# Mutating an antibody Fv against a bacterial PqqD family protein

Target, a bacterial PqqD family protein: MKAQEAVVFTDLDDGSAVLLHLDNKFYYSLNESGSFMWQLIEKNDGAMSKEKLVEALCEQFDVSPDQAQSDVSEFIEDLTREGLISVKSDS

Starting Fv, numbered sequentially along each chain: VH: EVQLVESGGGLVQPGRSLRLSCAASGFTFSFYWMHWARQVPGKGLEWVSGITNNGGLIEYADSVKGRFAMSRDNAKNSLYLEMNSLRTEDTALYYCAKSLLPPGLDGPPTIDVWGQGTTVTVSS VL: DIQMTQSPSSLSASVGDRVTITCRASQSIRNYLSWYQQKPGKAPKLLINSASTLQSGVPPWFSGSGSGTDFTLTISSLQPEDFATYYCQQNRAIPFTFGQGTKVEIK

Here is the predicted structure of the unmutated complex.
């Protein structure tokens, strides 16, 4: 999955962040786990997968694998719907 | 109780400057986005500008961009609007406003609490 | 900029009437729409956030509905204290624009 180039990330210094899509000026709020996952997606430029996000979330936060799977799936669905990332079909 | 008290309004000539202040109390100021909005008496509302909790992002309405500068001092629980190159169409009641939720708690920066406003009159 | 168009600009109604005010966005704003009430000489008061979420302390005869581009504020049984001007605001995209307002006059 890959972050869209027109999206600007702003760290809010409390673990949270905002995304601004420069083409449409839409704002998106990210909580601590969302900010963490966004930064991994952006840093890895298309190499990040749902499975790797689940692993990273479980390592970084005190969450069960089942909860992490659910949170990651919802996050990716939201970001895709909003045009903030592009994803390949799951296989 | 959340309170927002604006000050610094007054009568000024076109081309001059004013600095508005907003004193905040009753909440943790540094957690919330803050806004300025304005209203000509008897007319509609206009969003003027917004600033994130830490000042990391500041945005303006096109009508004031380049002329107004918004800032905050979290140590003093204070919000500011420096208004330069004022025009007669900037005449309005200016409101300081607080977002409903802190950043990272879902949703966009909805305005929740408004101050009572401070009047700016730009007239020769 | 996303334009917000309110209808009607004003209306007169009797106590107990069902009042509806509409707000239309020039492009989709999902549910990122707030409703405000403003009484003469007072600051605006947030009634509804996220199109339909009624705020604490707001009377239960207020409700909001809609998503995308078309939104409605409903006052199911108008009370004398509901005489005010109502504004919608989108907060999906900068600048966070308001509708032009709807003045509700009692009787």
């Amino acid at each position: 999955m890959k972050a869209q180039e027109a999206v600007v990330f702003t760290d809010l210094d409390d673990g949270s962040a905002v995304l601004l899509h420069l083409d449409n000026k839409f704002y998106y709020s990210l909580n601590e786990s969302g900010s963490f996952m966004w930064q991994l997606i952006e840093k890895n430029d298309g190499a990040m997968s749902k499975e790797k996000l689940v692993e990273a979330l479980c390592e970084q936060f005190d969450v069960s694998p089942d909860q992490a799977q659910s949170d990651v799936s919802e996050f990716i669905e939201d970001l895709t719907r909003e045009g903030l990332i592009s994803v390949k079909s799951d296989s | 109780e959340v309170q927002l008290v604006e000050s610094g309004g007054g009568l000024v000539q076109p081309g001059r400057s004013l600095r508005l202040s907003c004193a905040a109390s009753g909440f943790t100021f540094s957690f919330y986005w803050m806004h300025w909005a304005r209203q000509v008496p008897g007319k509609g509302l206009e969003w003027v500008s917004g600033i994130t909790n830490n000042g990391g992002l500041i945005e303006y309405a096109d009508s004031v961009k380049g002329r107004f500068a918004m800032s905050r001092d979290n140590a003093k629980n204070s919000l500011y609007l420096e208004m330069n190159s004022l025009r007669t169409e900037d005449t309005a009641l200016y409101y300081c406003a607080k977002s409903l939720l802190p950043p990272g708690l879902d949703g966009p920066p909805t305005i929740d609490v408004w101050g009572q406003g401070t009047t700016v009159t730009v007239s020769s | 900029d996303i334009q917000m168009t309110q209808s009607p600009s004003s209306l007169s109604a009797s106590v107990g009437d069902r009042v509806t005010i509409t707000c239309r966005a020039s492009q989709s704003i999902r549910n990122y729409l707030s409703w405000y009430q403003q009484k003469p000489g007072k600051a605006p008061k947030l009634l509804i956030n996220s199109a339909s979420t009624l705020q604490s302390g707001v009377p239960p005869w207020f409700s909001g509905s809609g998503s995308g581009t078309d939104f409605t504020l409903t006052i199911s049984s108008l009370q004398p204290e509901d005489f005010a001007t109502y504004y919608c605001q989108q907060n999906r995209a900068i600048p966070f624009t308001f509708g032009q307002g709807t003045k509700v006059e009692i009787k």

Every structure here is a model, and every binding outcome is a prediction drawn from a modeled interface rather than a measurement.

## CDR-H2 and the VL loops

The way I see it, VH N54Q + VL R30D + VL A93V is a large predicted loss against the starting Fv, our template. In the template, VH Asn54 hydrogen-bonds to the target's Asp11–Asp13 stretch, VL Arg30 forms a salt bridge with target Glu82, and VL Ala93 rests on target Phe26. The mutant cannot be placed reliably. An aspartate facing Glu82 is a plausible cause, though the longer glutamine or bulkier valine could also contribute.

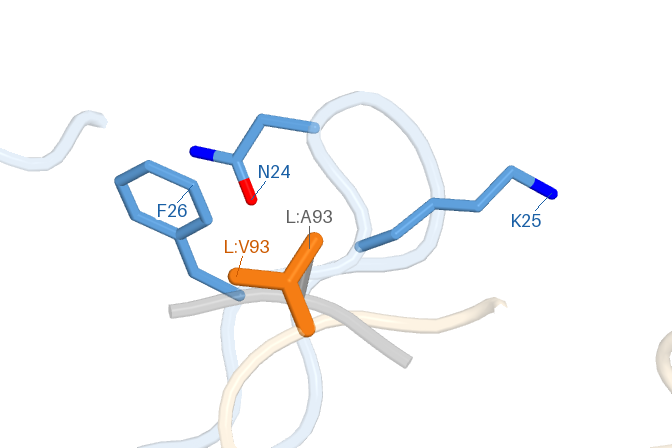
VL A93V beside target Asn24, Lys25 and Phe26, with the old side chain gray, the new one orange and target residues blue. In every panel, a dashed line is a polar contact in that particular model; the discussion ignores those that don't recur across predictions.

Our calculations indicate that VH T52G + VH N54I + VL Y32N strongly disfavors complex formation. VH Thr52 and Asn54 both lie against target Leu12, while VL Tyr32 only grazes target Tyr27. No dependable pose emerges, but glycine offers Leu12 no side chain, and isoleucine cannot reproduce the amide's hydrogen bonds.

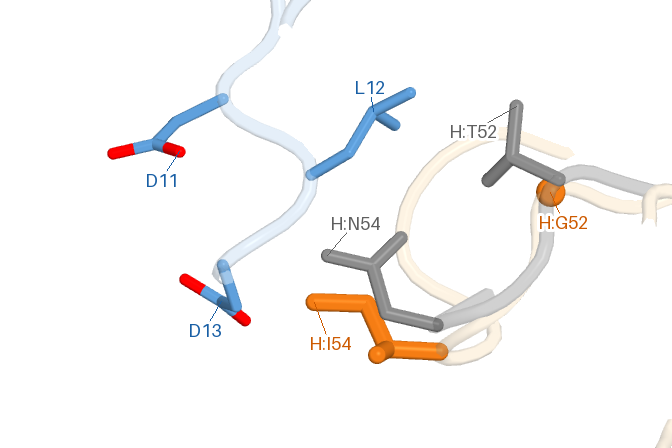
VH N54I and T52G, laid onto the template's pose, near target Asp11, Leu12 and Asp13.

For VL R92G + VL I94K + VL F96K, the computed verdict is destabilizing. VL Arg92 lies across target Phe26 and Tyr28 and pairs with Glu82, while VL Ile94 and Phe96 meet target Tyr27. The mutant's placement is uncertain. I suspect this aromatic surface is poorly served by a glycine and two charged lysines.

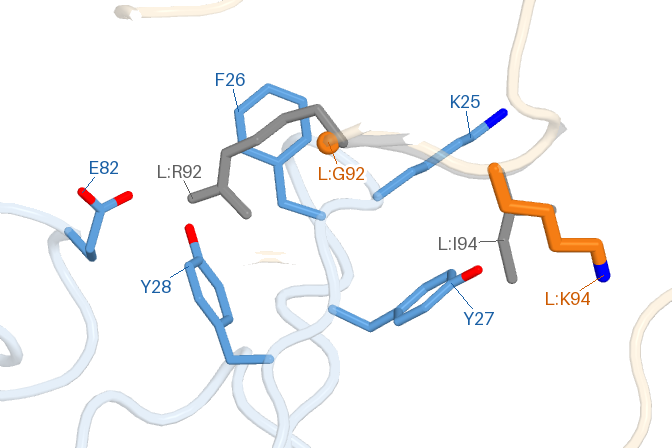
VL R92G and I94K beside target Lys25, Phe26, Tyr27, Tyr28 and Glu82.

## The central strand and its flanks

I read VH T52V + VH L105P + VH P109I as a predicted gain, and it becomes the template. VH Val52 keeps threonine's contact with target Leu12. VH Pro105 brushes target Ser29 and Asn31, where leucine had no lasting contact. VH Ile109 lies against target Tyr27 as proline did and adds a hydrogen bond from its backbone, which, unlike proline's, has an NH to donate. VH Asp106 also gains a backbone bond with target Ser29. Closer pairing with this strand may explain the gain, though no single mutation can be credited.

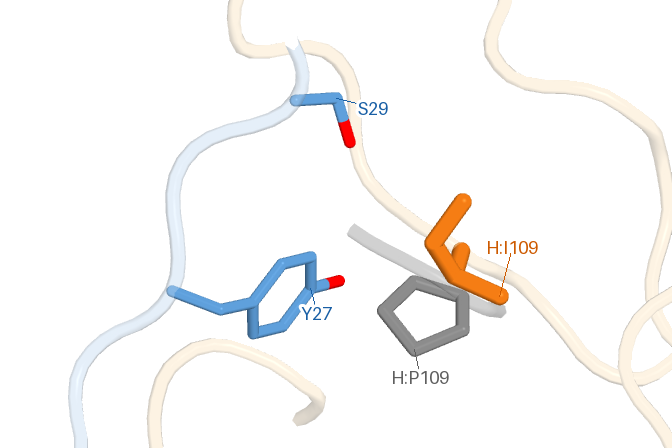
VH P109I next to target Tyr27 and Ser29.

The calculations have VH V52K + VL R30E strongly disfavoring the complex. No reliable pose is found, so the explanation rests on the old contacts. Lysine brings a charge to where VH Val52 meets the nonpolar target Leu12, and glutamate would repel target Glu82, the partner of VL Arg30.

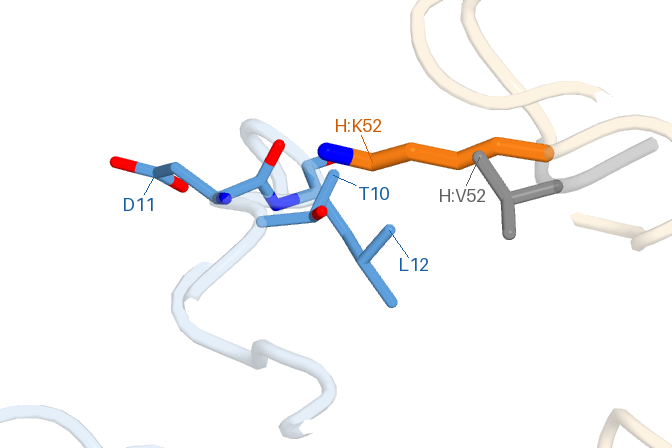
VH V52K, laid onto the template's pose, near target Thr10, Asp11 and Leu12.

VH P102L + VL R92Q + VL F96L comes out as strongly destabilizing in the model. VH Pro102 sits against target Ser29, VL Arg92 pairs with target Glu82, and VL Phe96 meets target Tyr27. Again the pose is unresolved. Losing proline's rigidity, arginine's charge or the aromatic ring could each matter.

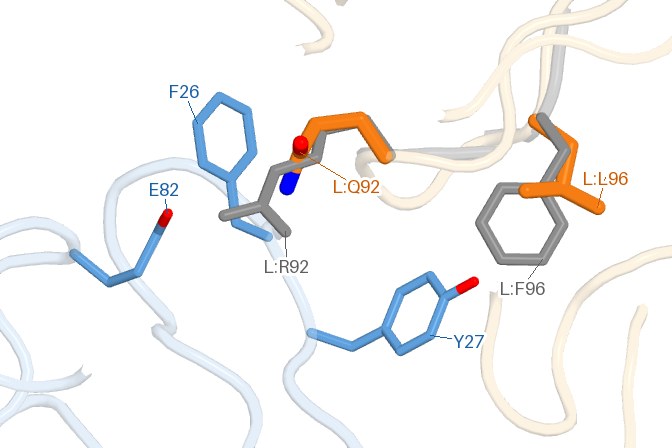
VL R92Q and F96L, laid onto the template's pose, beside target Phe26, Tyr27 and Glu82.

To my eye, VH N54G + VH D106L + VL N91G is a large predicted loss. VH Asp106 sat near the like-charged target Asp78, whereas leucine nestles among target Tyr28, Leu30, Phe75, Asp78, Leu79 and Leu84, which looks a better match. However, VH Gly54 gives up asparagine's hold on target Asp11–Asp13. Target Tyr27 also loses hydrogen bonds to VL position 91, VL Arg92 and VH Ile109, although it gains one to VH Glu59. These losses may outweigh the leucine's packing.

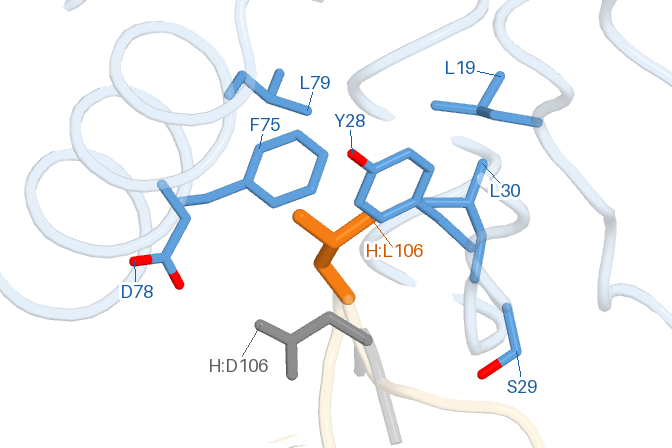
VH D106L among target Tyr28, Leu30, Phe75, Asp78 and Leu79.

Our calculations suggest that VH L57M + VH I109T + VL N91W disfavors complex formation. VH Met57 keeps leucine's contact with target Leu20 but not Thr10, and VL Trp91 retains the backbone bond to target Tyr27. The smaller, more polar VH Thr109 lets go of Tyr27, and VH Asp106 loses its backbone bond with target Ser29. A looser hold on the strand is the likeliest reading.

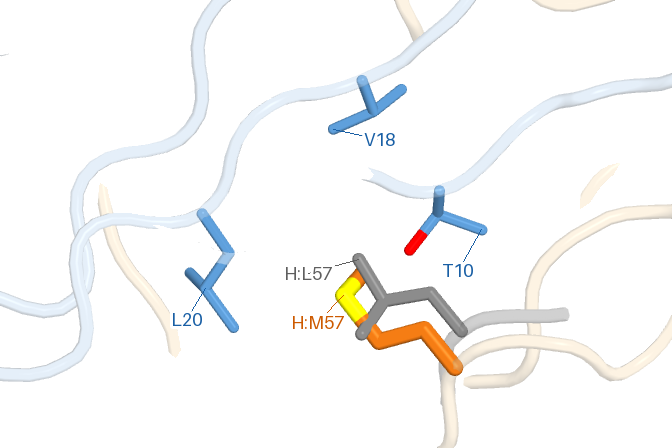
VH L57M near target Thr10, Val18 and Leu20.

## CDR-H3 and the helical face

For VH F31N + VH Y32H + VH D106L, the computed verdict is strongly stabilizing, and this mutant becomes the template. Neither original aromatic held the target steadily; VH Asn31 now skims target Asp14, and VH His32 stays clear. VH Leu106 again fills the largely hydrophobic pocket around target Leu30, Phe75, Leu79 and Leu84, removing the acid beside Asp78. VH Asn53 gains a hydrogen bond to target Asp14, and VH Lys65 no longer crowds target Lys25.

The leucine is the most plausible contributor, although it is never tested alone. Since it makes the same contacts in the earlier mutant, that loss more probably arises from VH N54G or VL N91G.

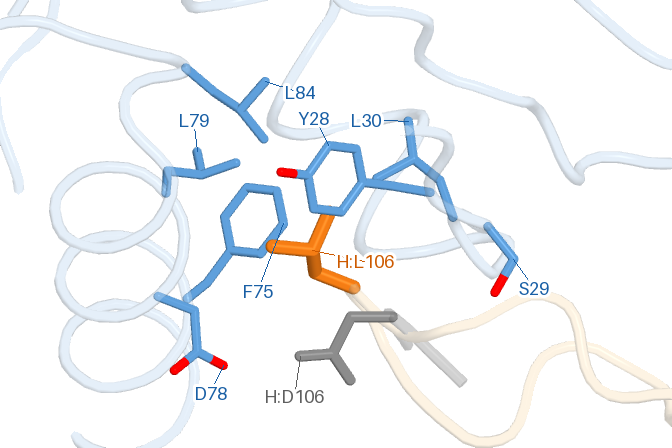
VH D106L surrounded by target Tyr28, Leu30, Phe75, Asp78, Leu79 and Leu84.

As I see it, VH P105A + VL I94F + VL F96L is a large predicted loss. VH Ala105 keeps proline's contact with target Phe75 and adds a backbone bond with target Asn31. VL Phe94 preserves the backbone bond with target Lys25 and reaches Leu20, while VL Leu96 meets target Tyr27 more closely than phenylalanine did. VH Leu57 and Glu59 lose Tyr27, but the contacts hardly explain so large a drop.

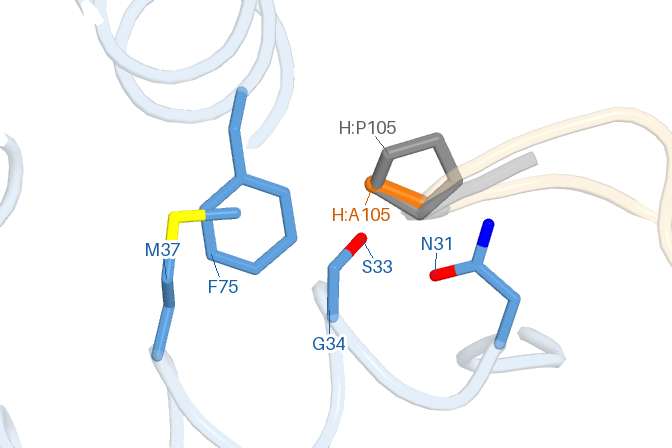
VH P105A near target Asn31, Gly34, Met37 and Phe75.

The calculations show VH L57F + VH L106S + VL F96Y strongly disfavoring the complex. VH Phe57 loses leucine's contact with target Tyr27, which VL Tyr96 only grazes, much as before. VH Ser106 hydrogen-bonds to target Tyr28 and still meets Phe75, but no longer reaches Leu30, Leu79 or Leu84. VH Pro102 and Gly104 also lose contacts with target Asn31. A small polar side chain seems a poor filling for this pocket.

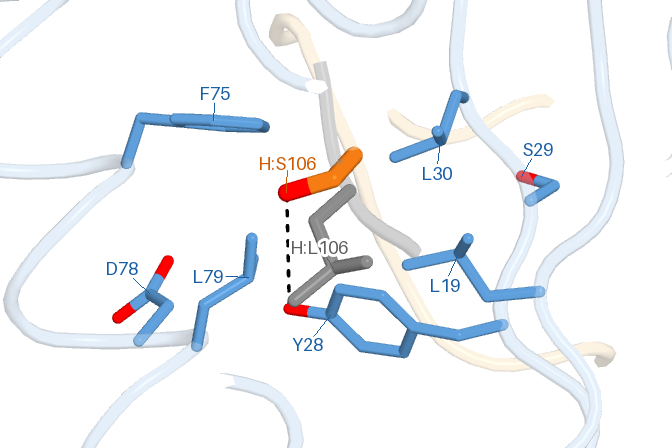
VH L106S among target Tyr28, Leu30, Phe75, Asp78 and Leu79.

## Around Leu12, Val18 and Glu82

VH N53R + VH P103L + VL R92M is modeled as strongly destabilizing. VH Arg53 turns asparagine's hydrogen bond with target Asp14 into a salt bridge, and VH Leu103 stays as marginal as proline. VL Met92 keeps its contact with target Phe26 and its backbone bond with Tyr27, but loses the salt bridge to Glu82. With one ion pair traded for another, the contacts leave the size of the loss unexplained; a change in CDR-H3 shape is possible.

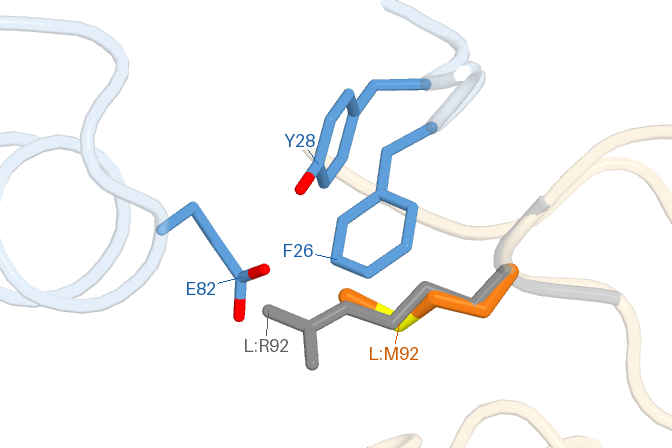
VL R92M beside target Phe26, Tyr28 and Glu82.

In my reading, VH W33I + VH G56S is a predicted gain, and it is carried forward as the template. VH Trp33 lay against target Tyr27, whereas isoleucine just brushes target Val18. VH Ser56 lightly meets target Thr10 and Asp11, where glycine had no steady contact. VH Val52 now reaches target Val18 and VL Ile94 reaches target Leu20, while VH Glu59 leaves Tyr27. Removing the bulky indole may let these neighbors settle closer, though the serine could share the credit.

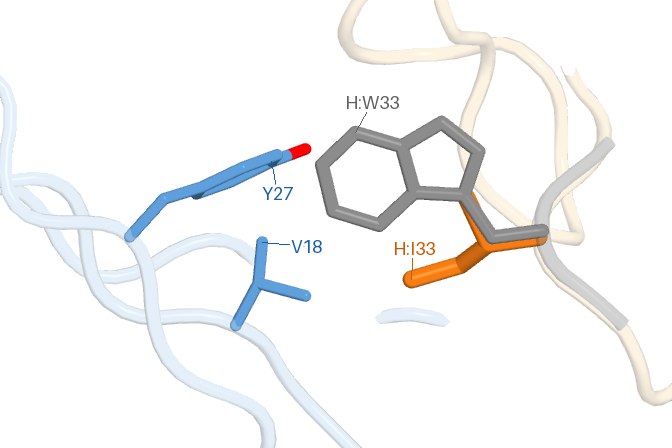
VH W33I near target Val18 and Tyr27.

Our calculations indicate that VH E59I + VL Y32R + VL R92S is roughly neutral toward complex formation, so the template stays. VH Ile59 rests on target Tyr27, where glutamate only skimmed Leu20. VL Arg32 exchanges tyrosine's packing against target Tyr28 for glancing contact with Tyr28 and Glu82. VL Ser92 keeps the backbone bond with Tyr27 but loses target Phe26 and the Glu82 salt bridge. That bridge is therefore apparently dispensable here, perhaps because the new packing and nearby arginine compensate.

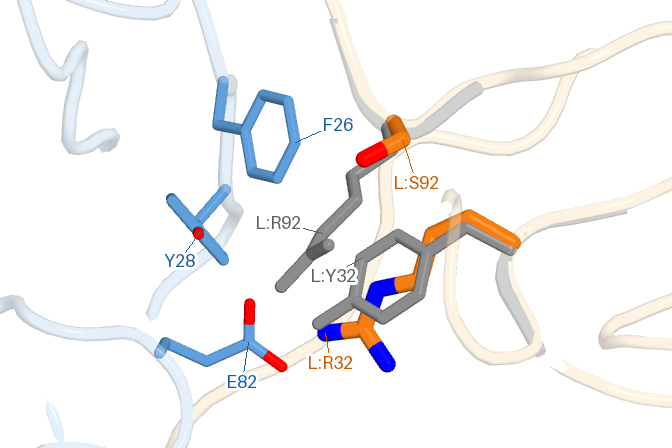
VL R92S and Y32R beside target Phe26, Tyr28 and Glu82.

## The Leu12 and Asn31 loops

For VH V52Y + VH N53E + VL A93I, the computed verdict is strongly destabilizing. VH Tyr52 keeps target Val18 and reaches Thr10 and Tyr27, but leaves Leu12. VH Glu53 loses the hydrogen bond to target Asp14 and brings negative charge to an acidic loop. VL Ile93 meets target Phe26 as alanine did. The unmutated VH Asn54 loses its hold on target Asp11–Asp13, suggesting that bulk, charge or both displace CDR-H2.

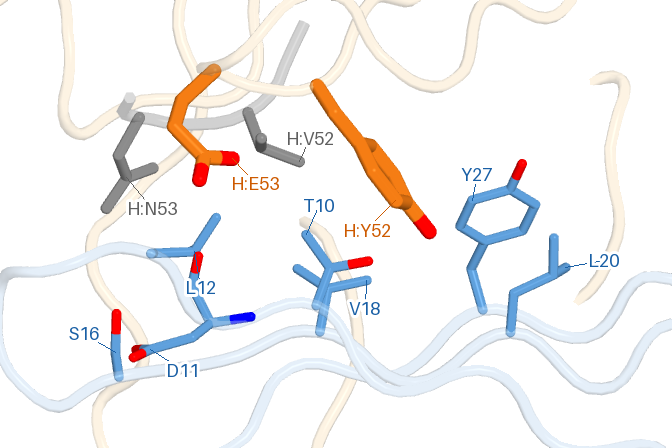
VH V52Y and N53E near target Thr10, Asp11, Leu12, Val18 and Tyr27.

I take VH P102Y + VH P105G as a predicted loss. VH Pro102 lay along target Ser29, Leu30 and Asn31, while tyrosine offers only a backbone bond to Ser29. VH Gly105 merely grazes target Asn31 and Phe75, against which proline fitted closely. VH Val52 also slips off target Leu12 and Val18. The prolines probably provide both compact packing and a stiff loop.

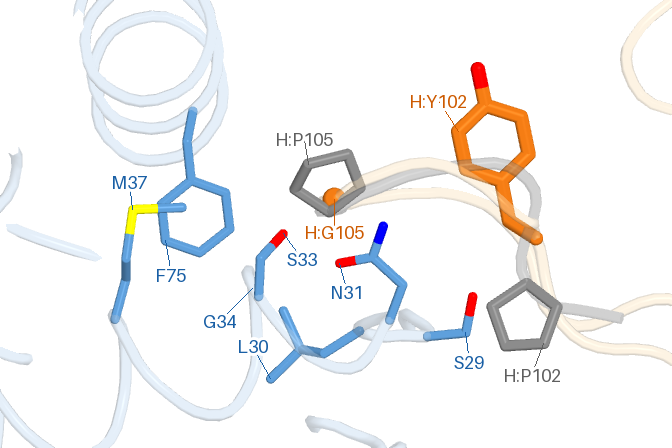
VH P105G and P102Y near target Ser29, Leu30, Asn31, Gly34 and Phe75.

## The resulting Fv

The best design carries VH F31N + Y32H + W33I + T52V + G56S + L105P + D106L + P109I, with VL unchanged. Its modeled interface is confident, and it is predicted to bind far better than the starting Fv.

Final sequence: VH: EVQLVESGGGLVQPGRSLRLSCAASGFTFSNHIMHWARQVPGKGLEWVSGIVNNGSLIEYADSVKGRFAMSRDNAKNSLYLEMNSLRTEDTALYYCAKSLLPPGPLGPITIDVWGQGTTVTVSS VL: DIQMTQSPSSLSASVGDRVTITCRASQSIRNYLSWYQQKPGKAPKLLINSASTLQSGVPPWFSGSGSGTDFTLTISSLQPEDFATYYCQQNRAIPFTFGQGTKVEIK

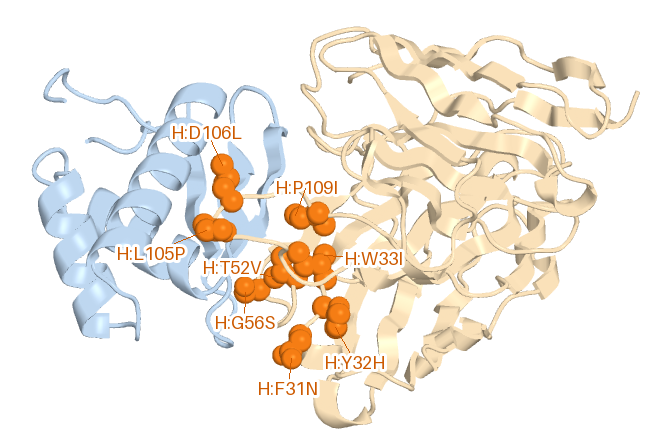
The whole final complex, with the target pale blue, the binder pale orange and side chains that differ from the start as orange spheres.

## What this target wants

Because every mutant combines mutations, preferences at single positions remain inferences. The predictions favor leucine at VH 106, in the pocket lined by target Tyr28, Leu30, Phe75, Leu79 and Leu84, with prolines at VH 102 and 105 supporting the loop. Along the target's Lys25–Asn31 stretch they favor backbone hydrogen bonds from both CDR3 loops. Target Tyr27 is best surrounded by nonpolar side chains: VH Leu57 and Ile109, and VL Ile94 and Phe96.

At the target's acidic Asp11–Asp14 loop, they favor a compact valine at VH 52 and hydrogen-bonding asparagines at VH 53 and 54, with isoleucine at VH 33 and serine at VH 56 nearby. Near target Glu82 they favor positive charge, supplied by VL Arg30 and Arg92, although Arg92 can be replaced in at least one combination.

The predictions argue against acids facing target Asp14, Asp78 or Glu82, lysines on the nonpolar patches, a small polar residue at VH 106, bulk at VH 52, and replacing VH Asn54.